Designing a helical minibinder for a plant protein-tyrosine-phosphatase

This site on a flowering-plant protein-tyrosine-phosphatase mixes exposed aromatic and aliphatic side chains with serines, glutamates and loop backbone. A binder must cover the greasy parts without leaving polar groups buried and unpaired. Every structure and outcome here is computed, so the verdicts come from modeled complexes rather than assays.

Target sequence: MPYLVRENLFIGNIGDAAEVLQNGSSDITHILSMLSTASISIFSEWRSGLTIPTKEIKTHYVGASETEDDSASEDESTELSSSAMSPGKVLYSLEYAGKDLKVVRMAVPMRDMESENLLDHLDVCLNFIDESRKKGSVLVHCFAGVSRSATIITAYLMRSEHLSQEDALLSLRQSCEFVCPNDGFLDQLKMFEEMGFKVDRSCSIYKRFRLKVLGKLSSFSFYA

Starting binder: NKIKEKIKLLKIVIKETKEHIKNFEERLKKAGTKNEALLKIIEFLEKMLEILKKEYDEAVKELE

Folding the sequences together gives this model.
Amino acid sequence: MPYLVRENLFIGNIGDAAEVLQNGSSDITHILSMLSTASISIFSEWRSGLTIPTKEIKTHYVGASETEDDSASEDESTELSSSAMSPGKVLYSLEYAGKDLKVVRMAVPMRDMESENLLDHLDVCLNFIDESRKKGSVLVHCFAGVSRSATIITAYLMRSEHLSQEDALLSLRQSCEFVCPNDGFLDQLKMFEEMGFKVDRSCSIYKRFRLKVLGKLSSFSFYA
Amino acid sequence: NKIKEKIKLLKIVIKETKEHIKNFEERLKKAGTKNEALLKIIEFLEKMLEILKKEYDEAVKELE
């Protein structure tokens, strides 16, 4: 069962999303899914044992690849630049889904790993939440409903209510006490706070993060 | 081959699910708290794992 966090804003797991998609909901009109690429693929086609609808209409967003270098020539793309695990291309799926295709669902490929690049997804995810809450109610979920979805909601509360990372997470835990973003996500939320609740790719905080996440510091051993 | 690709994806999701179960079981041990919520999450993940394993076994048989 999904947990109410704020008016028109719910957190849940993949089972909560499946129930909305199969049975409809008088409340939930939008779904934001934070799942690994493998999970997205499996649950989009999975028919037996899990009640995910089999009929969808898909529209895809295409963003910058996570293999994108730091070339300044991408000035126009920096506003929507996000990355996930995919060869050469970041793919967000946006679709009408569920019974009678009444639910708007955005799926964002993201693993629950400390090395995962959360910061590059934040603007797209938070904007989707904000727009969805104006039109209806949004369920933000991941596989277990504990780390990825909790992180995104914490970031949303930080920006929309001007809360520290600690206060936003405490507030979320009042609704859903077991949420626990992984440590890499917590670090990135702190960086988000230090950047003023806006991801600024030109600042030293972000550049240091990119080196850490990409592992560039550990790959110096080339030669002699 | 579509079936071979499905088997690869199922292996990945099964592994991810097992890791989630392990992490929640460790949290349950450490916290020593009331944890009807954590128990429900573990139960959900175990149910998902069984569904995924069944799908995997069926895909392997279809390949044979």

The binder meets the target with two helices. Each candidate edits the baseline, the best binder so far.

We begin with p.Glu16Tyr + p.Arg27Lys + p.Ile51Glu. Binder Glu16 hydrogen-bonds to target Ser36 and Ser39, Arg27 bonds to the target's Phe178 backbone, and Ile51 grazes target Trp46. The variant is predicted to bind far worse. It has no reliable pose, so disruption of the polar anchors is only a guess.

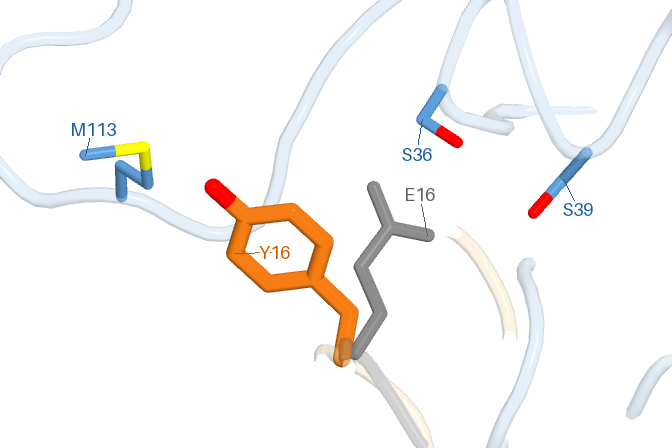
p.Glu16Tyr, laid onto the baseline's pose near target Ser36, Ser39 and Met113, with the old side chain gray, the new one orange and target residues blue. Here and below, any dashes link polar atoms that lie close in one sampled model; the description keeps to bonds found in a majority of the models.

Next is p.Leu9His + p.Leu38Ile. Binder Leu9 rests on target Ala38 and Ile42, while Leu38 brushes target Phe178. Following these edits, predicted binding is about as strong as before. His9 keeps the packing and hydrogen-bonds to target Ser41, but Ile38 has no steady contact and Glu16 loses target Ser36. Gains and losses may cancel.

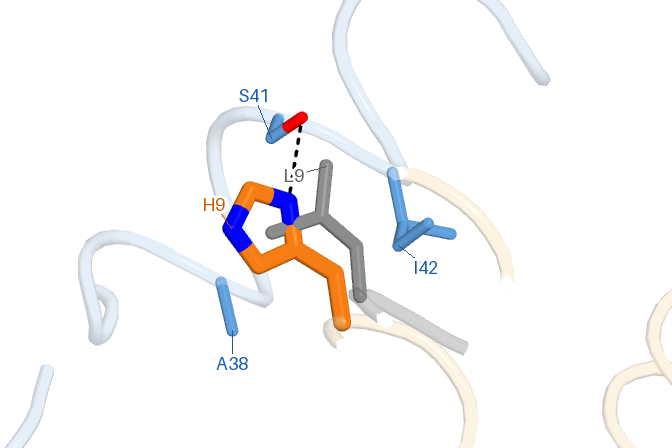
p.Leu9His beside target Ala38, Ser41 and Ile42.

Consider p.Lys6Tyr + p.Leu9Asn + p.Ile51Met. Binder Lys6 and Ile51 only skim target Ile42 and Trp46, respectively, and Leu9 lies on target Ala38 and Ile42. The modeled complex suggests that these edits tighten binding, and this becomes the baseline. Tyr6 packs against target Ile42 and Glu45, Asn9 adds a hydrogen bond to target Ser41, and Met51 settles on target Trp46. Fuller coverage and a paired hydroxyl plausibly help, though no edit can be credited alone.

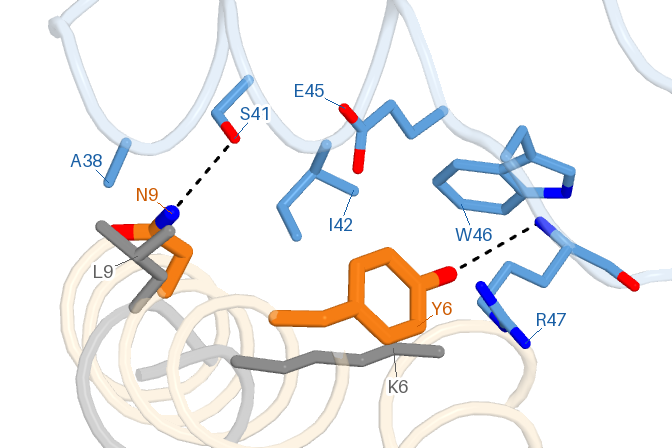
p.Leu9Asn and p.Lys6Tyr with target Ala38, Ser41, Ile42 and Glu45.

In p.Leu10Ser + p.Leu45Lys, the outgoing leucines contact target Ile42 and Phe143, respectively. Binding is expected to decrease. Ser10 scarcely reaches Ile42, Lys45 lies against target Ala144, and binder Val13 and Thr17 lose Phe143. Polar replacements probably cover this nonpolar surface poorly.

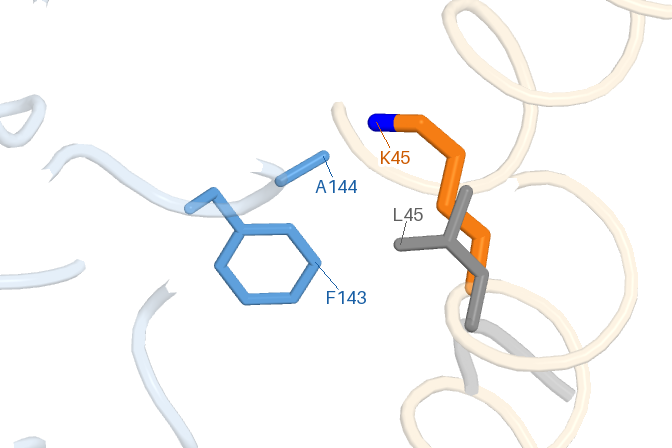
p.Leu45Lys near target Phe143 and Ala144.

Now take p.Tyr6Arg + p.Glu55Ala. Binder Tyr6 covers target Ile42 and Glu45, and Glu55 packs against and hydrogen-bonds to target Ser48. The predicted advantage goes to the baseline. Arg6 forms a salt bridge with Glu45, but Ala55 makes no lasting contact. An exposed ion pair may not repay the lost packing and hydrogen bonds.

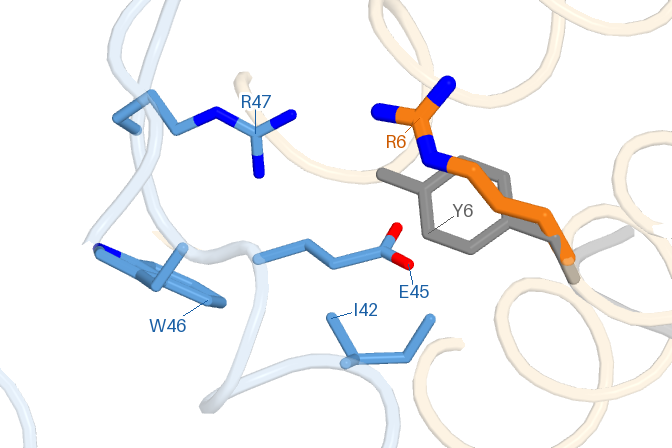
p.Tyr6Arg with target Ile42, Glu45, Trp46 and Arg47.

With p.Tyr6Met + p.Phe24Pro, the binder gives up the rings lying on target Ile42 and Glu45 and on target Val146. This variant is predicted to bind far worse, and no dependable pose emerges. Proline lacks the backbone NH a helix needs and is the likelier cause, though it is not isolated.

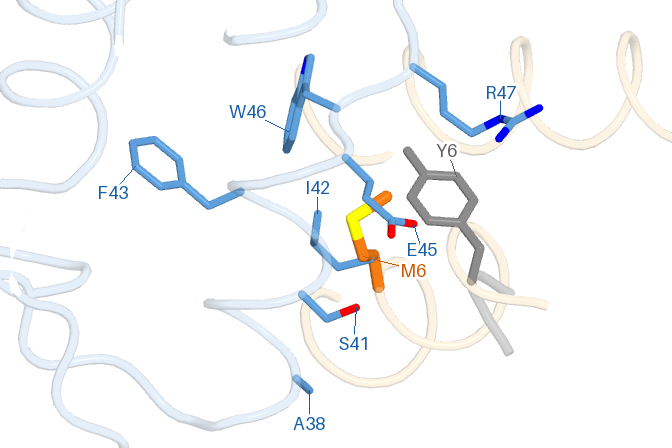
p.Tyr6Met, laid onto the baseline's pose near target Ile42, Glu45 and Trp46.

The single edit p.Phe24Glu replaces the ring on target Val146. Following it, the binder is predicted to bind more strongly, and it becomes the baseline. Glu24 hardly meets Val146, and binder Leu52 loses target Trp46, so the contacts do not explain the gain. Perhaps this position is exposed enough to prefer a polar, helix-friendly residue.

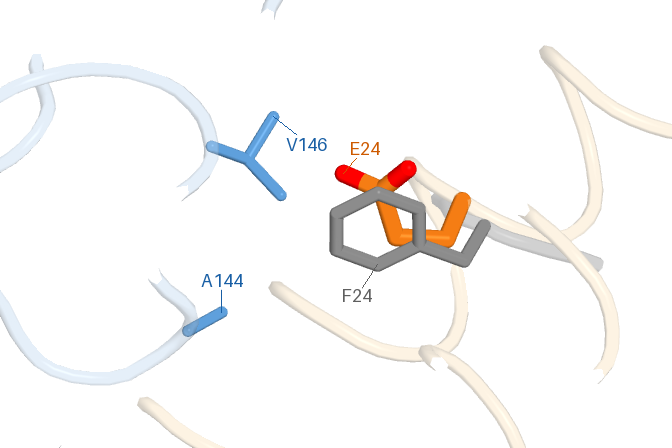
p.Phe24Glu beside target Ala144 and Val146.

In p.Phe44Asn, the outgoing ring packs against target Asn13. The model suggests much looser binding. Asn44 finds no steady partner, binder Ala37 loses target Glu177 and Phe178, and Asn9 loses its bond to target Ser41. The ring may help seat the whole binder.

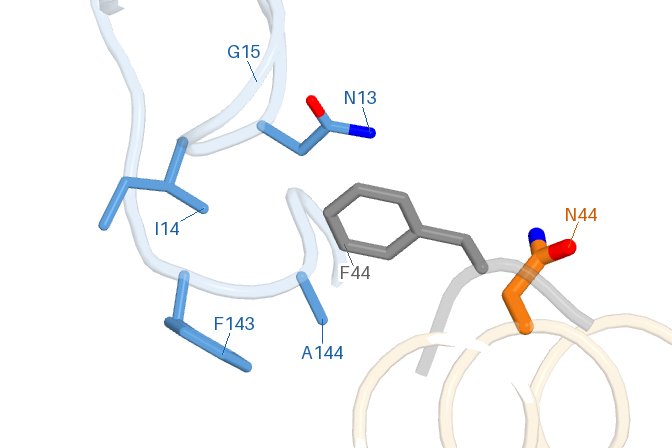
p.Phe44Asn with target Asn13, Ile14, Gly15 and Phe143.

Consider p.Asn9Trp + p.Phe44Val + p.Met51Leu. Binder Asn9 touches target Ala38 and Ile42 and bonds to target Ser41, Phe44 meets target Asn13, and Met51 here grazes target Trp46. Binding is expected to fall sharply. Trp9 packs on Ala38 and Ser41, Val44 skims target Ala144, and Leu51 loses contact. The pose shifts, with binder Arg27 leaving the target's Phe178 backbone for target Pro181 and Asp183. These new polar contacts apparently cannot replace the original fit.

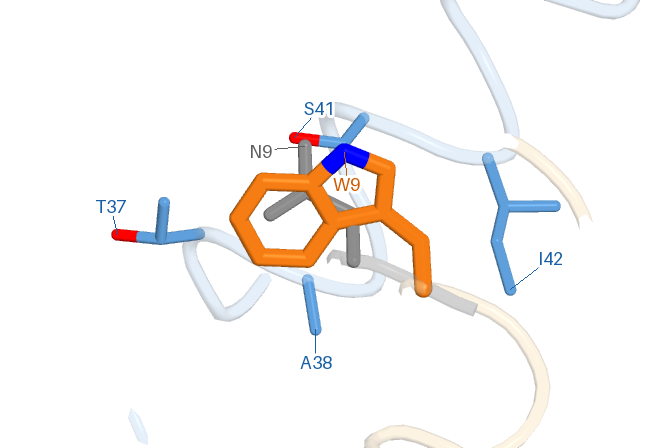
p.Asn9Trp among target Thr37, Ala38, Ser41 and Ile42.

Next, p.Asn9His + p.Glu16Lys + p.Phe44Met alters the residues that contact target Ser41, the target's Ser36 and Ser39 pair, and target Asn13. The baseline has a large predicted advantage, and the variant has no trustworthy pose. His9 was tolerated earlier, so suspicion falls on the charge reversal and the missing ring.

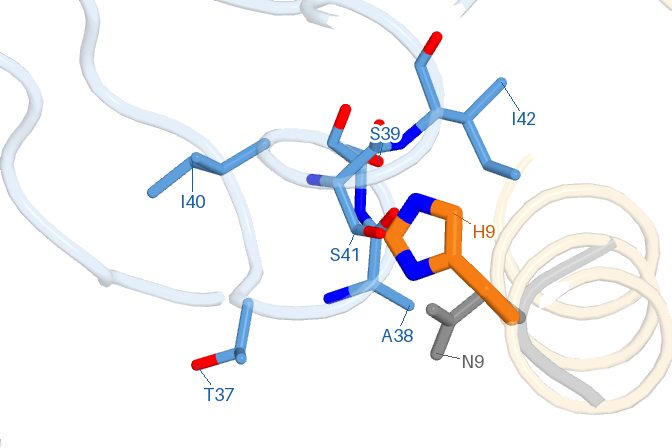
p.Asn9His, laid onto the baseline's pose near target Ala38, Ser41 and Ile42.

In p.Glu16Phe + p.Thr17Ile + p.His20Trp, binder Glu16 bonds to those same target serines, while Thr17 and His20 lie on target Phe143. The variant is predicted to bind far worse. Ile17 and Trp20 keep Phe143, and Trp20 adds target Ala144, but Phe16 has no steady contact and Arg27 loses its backbone bond. Extra nonpolar bulk seems a poor substitute for these hydrogen bonds.

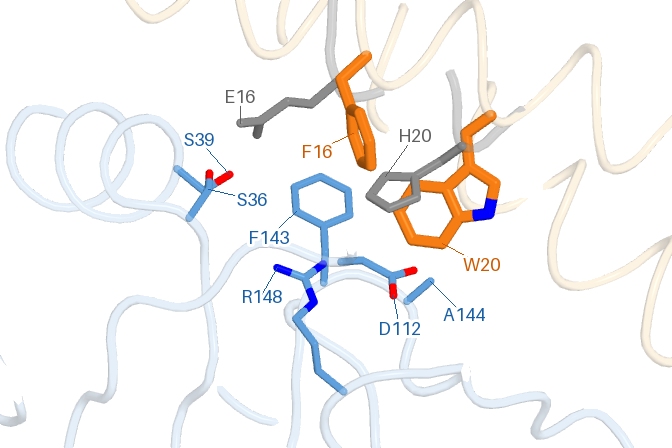
p.His20Trp and p.Glu16Phe with target Ser36, Ser39, Phe143 and Ala144.

Now take p.His20Met + p.Ile41Val. Binder His20 touches target Phe143, and Ile41 touches target Val146 and Phe178. Following these edits, predicted binding is stronger, and both enter the baseline. The new residues keep those partners, binder Glu24 gains Val146, and Leu45 gains target Ala144, although Glu16 loses target Ser39. Flexible methionine and smaller valine may together let the helices nestle closer.

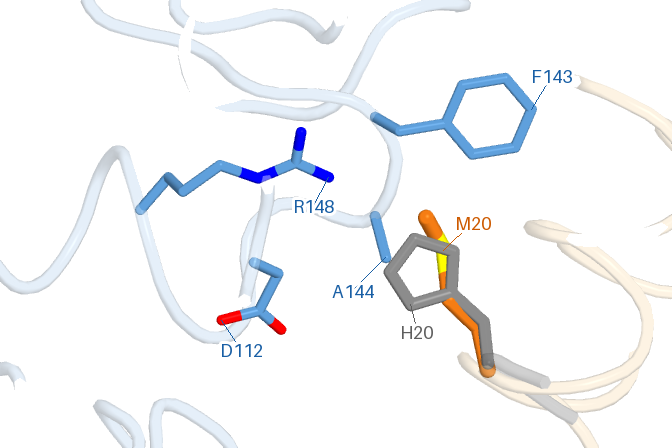
p.His20Met near target Asp112, Phe143, Ala144 and Arg148.

In p.Ile12Trp + p.Glu16Ser + p.Arg27Phe, binder Ile12 rests on target Ala38, Glu16 bonds to target Ser36, and Arg27 bonds to the target's Phe178 backbone while touching target Cys180. The model suggests far looser binding and gives no convincing pose. Serine is probably too short, phenylalanine cannot donate a hydrogen bond, and tryptophan may crowd Ala38.

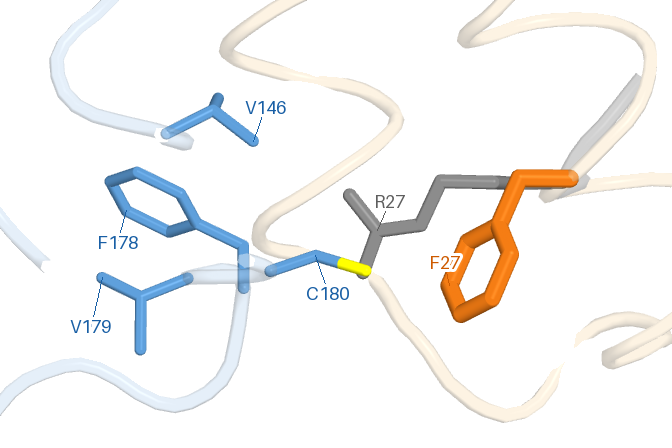
p.Arg27Phe, laid onto the baseline's pose near target Phe178, Val179 and Cys180.

Consider p.Met20Val + p.Ala37His + p.Met48Leu. Binder Met20 meets target Phe143, Ala37 meets target Glu177 and Phe178, and Met48 spans target Ile14, Trp46 and Phe143. Binding is expected to drop steeply. Val20 keeps Phe143 and adds target Ala144, but His37 moves to target Met1, Leu48 touches only target Phe43, and Val41 loses Phe178. Histidine may be too large here, and leucine may lack methionine's reach.

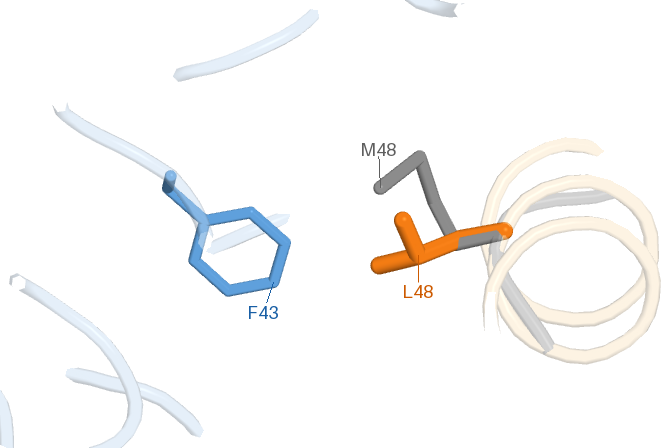
p.Met48Leu beside target Phe43, with the old binder laid onto the new pose.

The edit p.Leu45Phe enlarges a residue packed on target Phe143 and Ala144. The prediction strongly favors the baseline. Phe45 keeps both partners, and only binder Glu24's contact with target Val146 disappears. That hardly explains so large a loss, though crowding is possible.

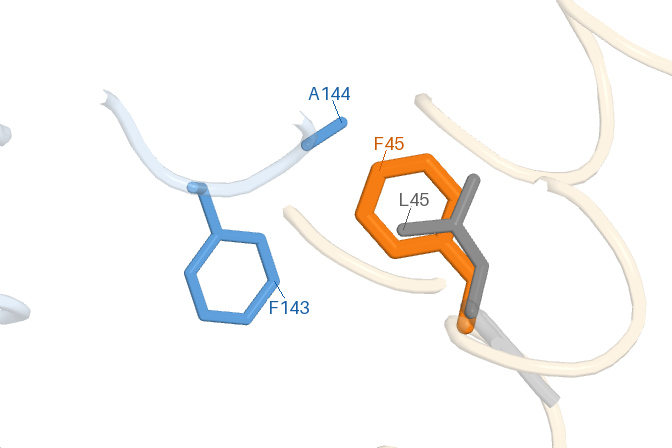
p.Leu45Phe against target Phe143 and Ala144.

In p.Leu52Val + p.Glu55Asp, binder Leu52 brushes target Ile42 and Phe143, and Glu55 lies on target Trp46. The variant is predicted to bind about as well, and the baseline stays. Val52 loses contact and Asp55 just grazes Trp46, suggesting that these contacts contribute little.

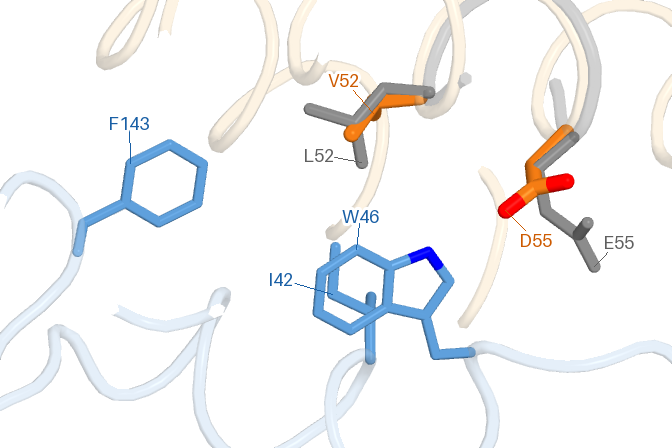
p.Glu55Asp and p.Leu52Val with target Ile42, Trp46 and Phe143.

The best design carries p.Lys6Tyr + p.Leu9Asn + p.His20Met + p.Phe24Glu + p.Ile41Val + p.Ile51Met. It has a confidently modeled interface and is predicted to bind far better than the start.

Final binder: NKIKEYIKNLKIVIKETKEMIKNEEERLKKAGTKNEALLKVIEFLEKMLEMLKKEYDEAVKELE

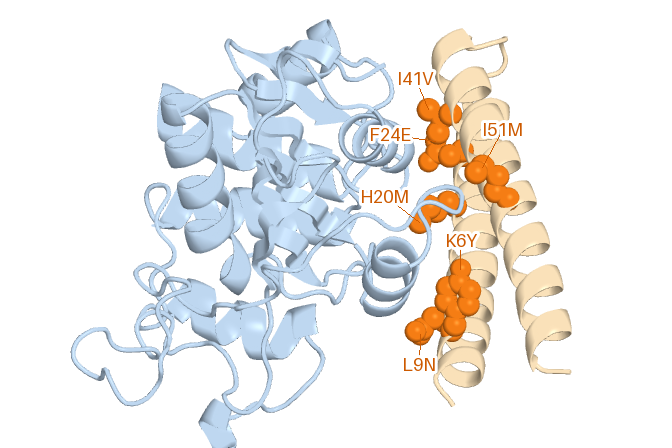
The final complex, with the target pale blue, the binder pale orange and side chains that differ from the start as orange spheres.

The predictions favor a closely fitted nonpolar center, with binder Val13, Thr17, Met20, Leu45 and Met48 around target Phe143. Single edits argue for keeping binder Phe44, over target Asn13, Ile14 and Gly15, and against enlarging Leu45. On evidence from combined edits, the model also favors binder Tyr6 and Leu10 on target Ile42, Met51 on target Trp46, and small Ala37 and Val41 against target Phe178.

Around this center, the predictions favor hydrogen bonds from binder Asn9 to target Ser41, from Glu16 to target Ser36 and from Arg27 to the target's Phe178 backbone. Every candidate replacing Glu16 or Arg27 fares far worse, though always alongside other edits. Binder position 24 prefers glutamate to phenylalanine, while positions 52 and 55 tolerate modest shortening. The predictions discourage proline within a helix, polar residues in the center, and added bulk where the fit is already close.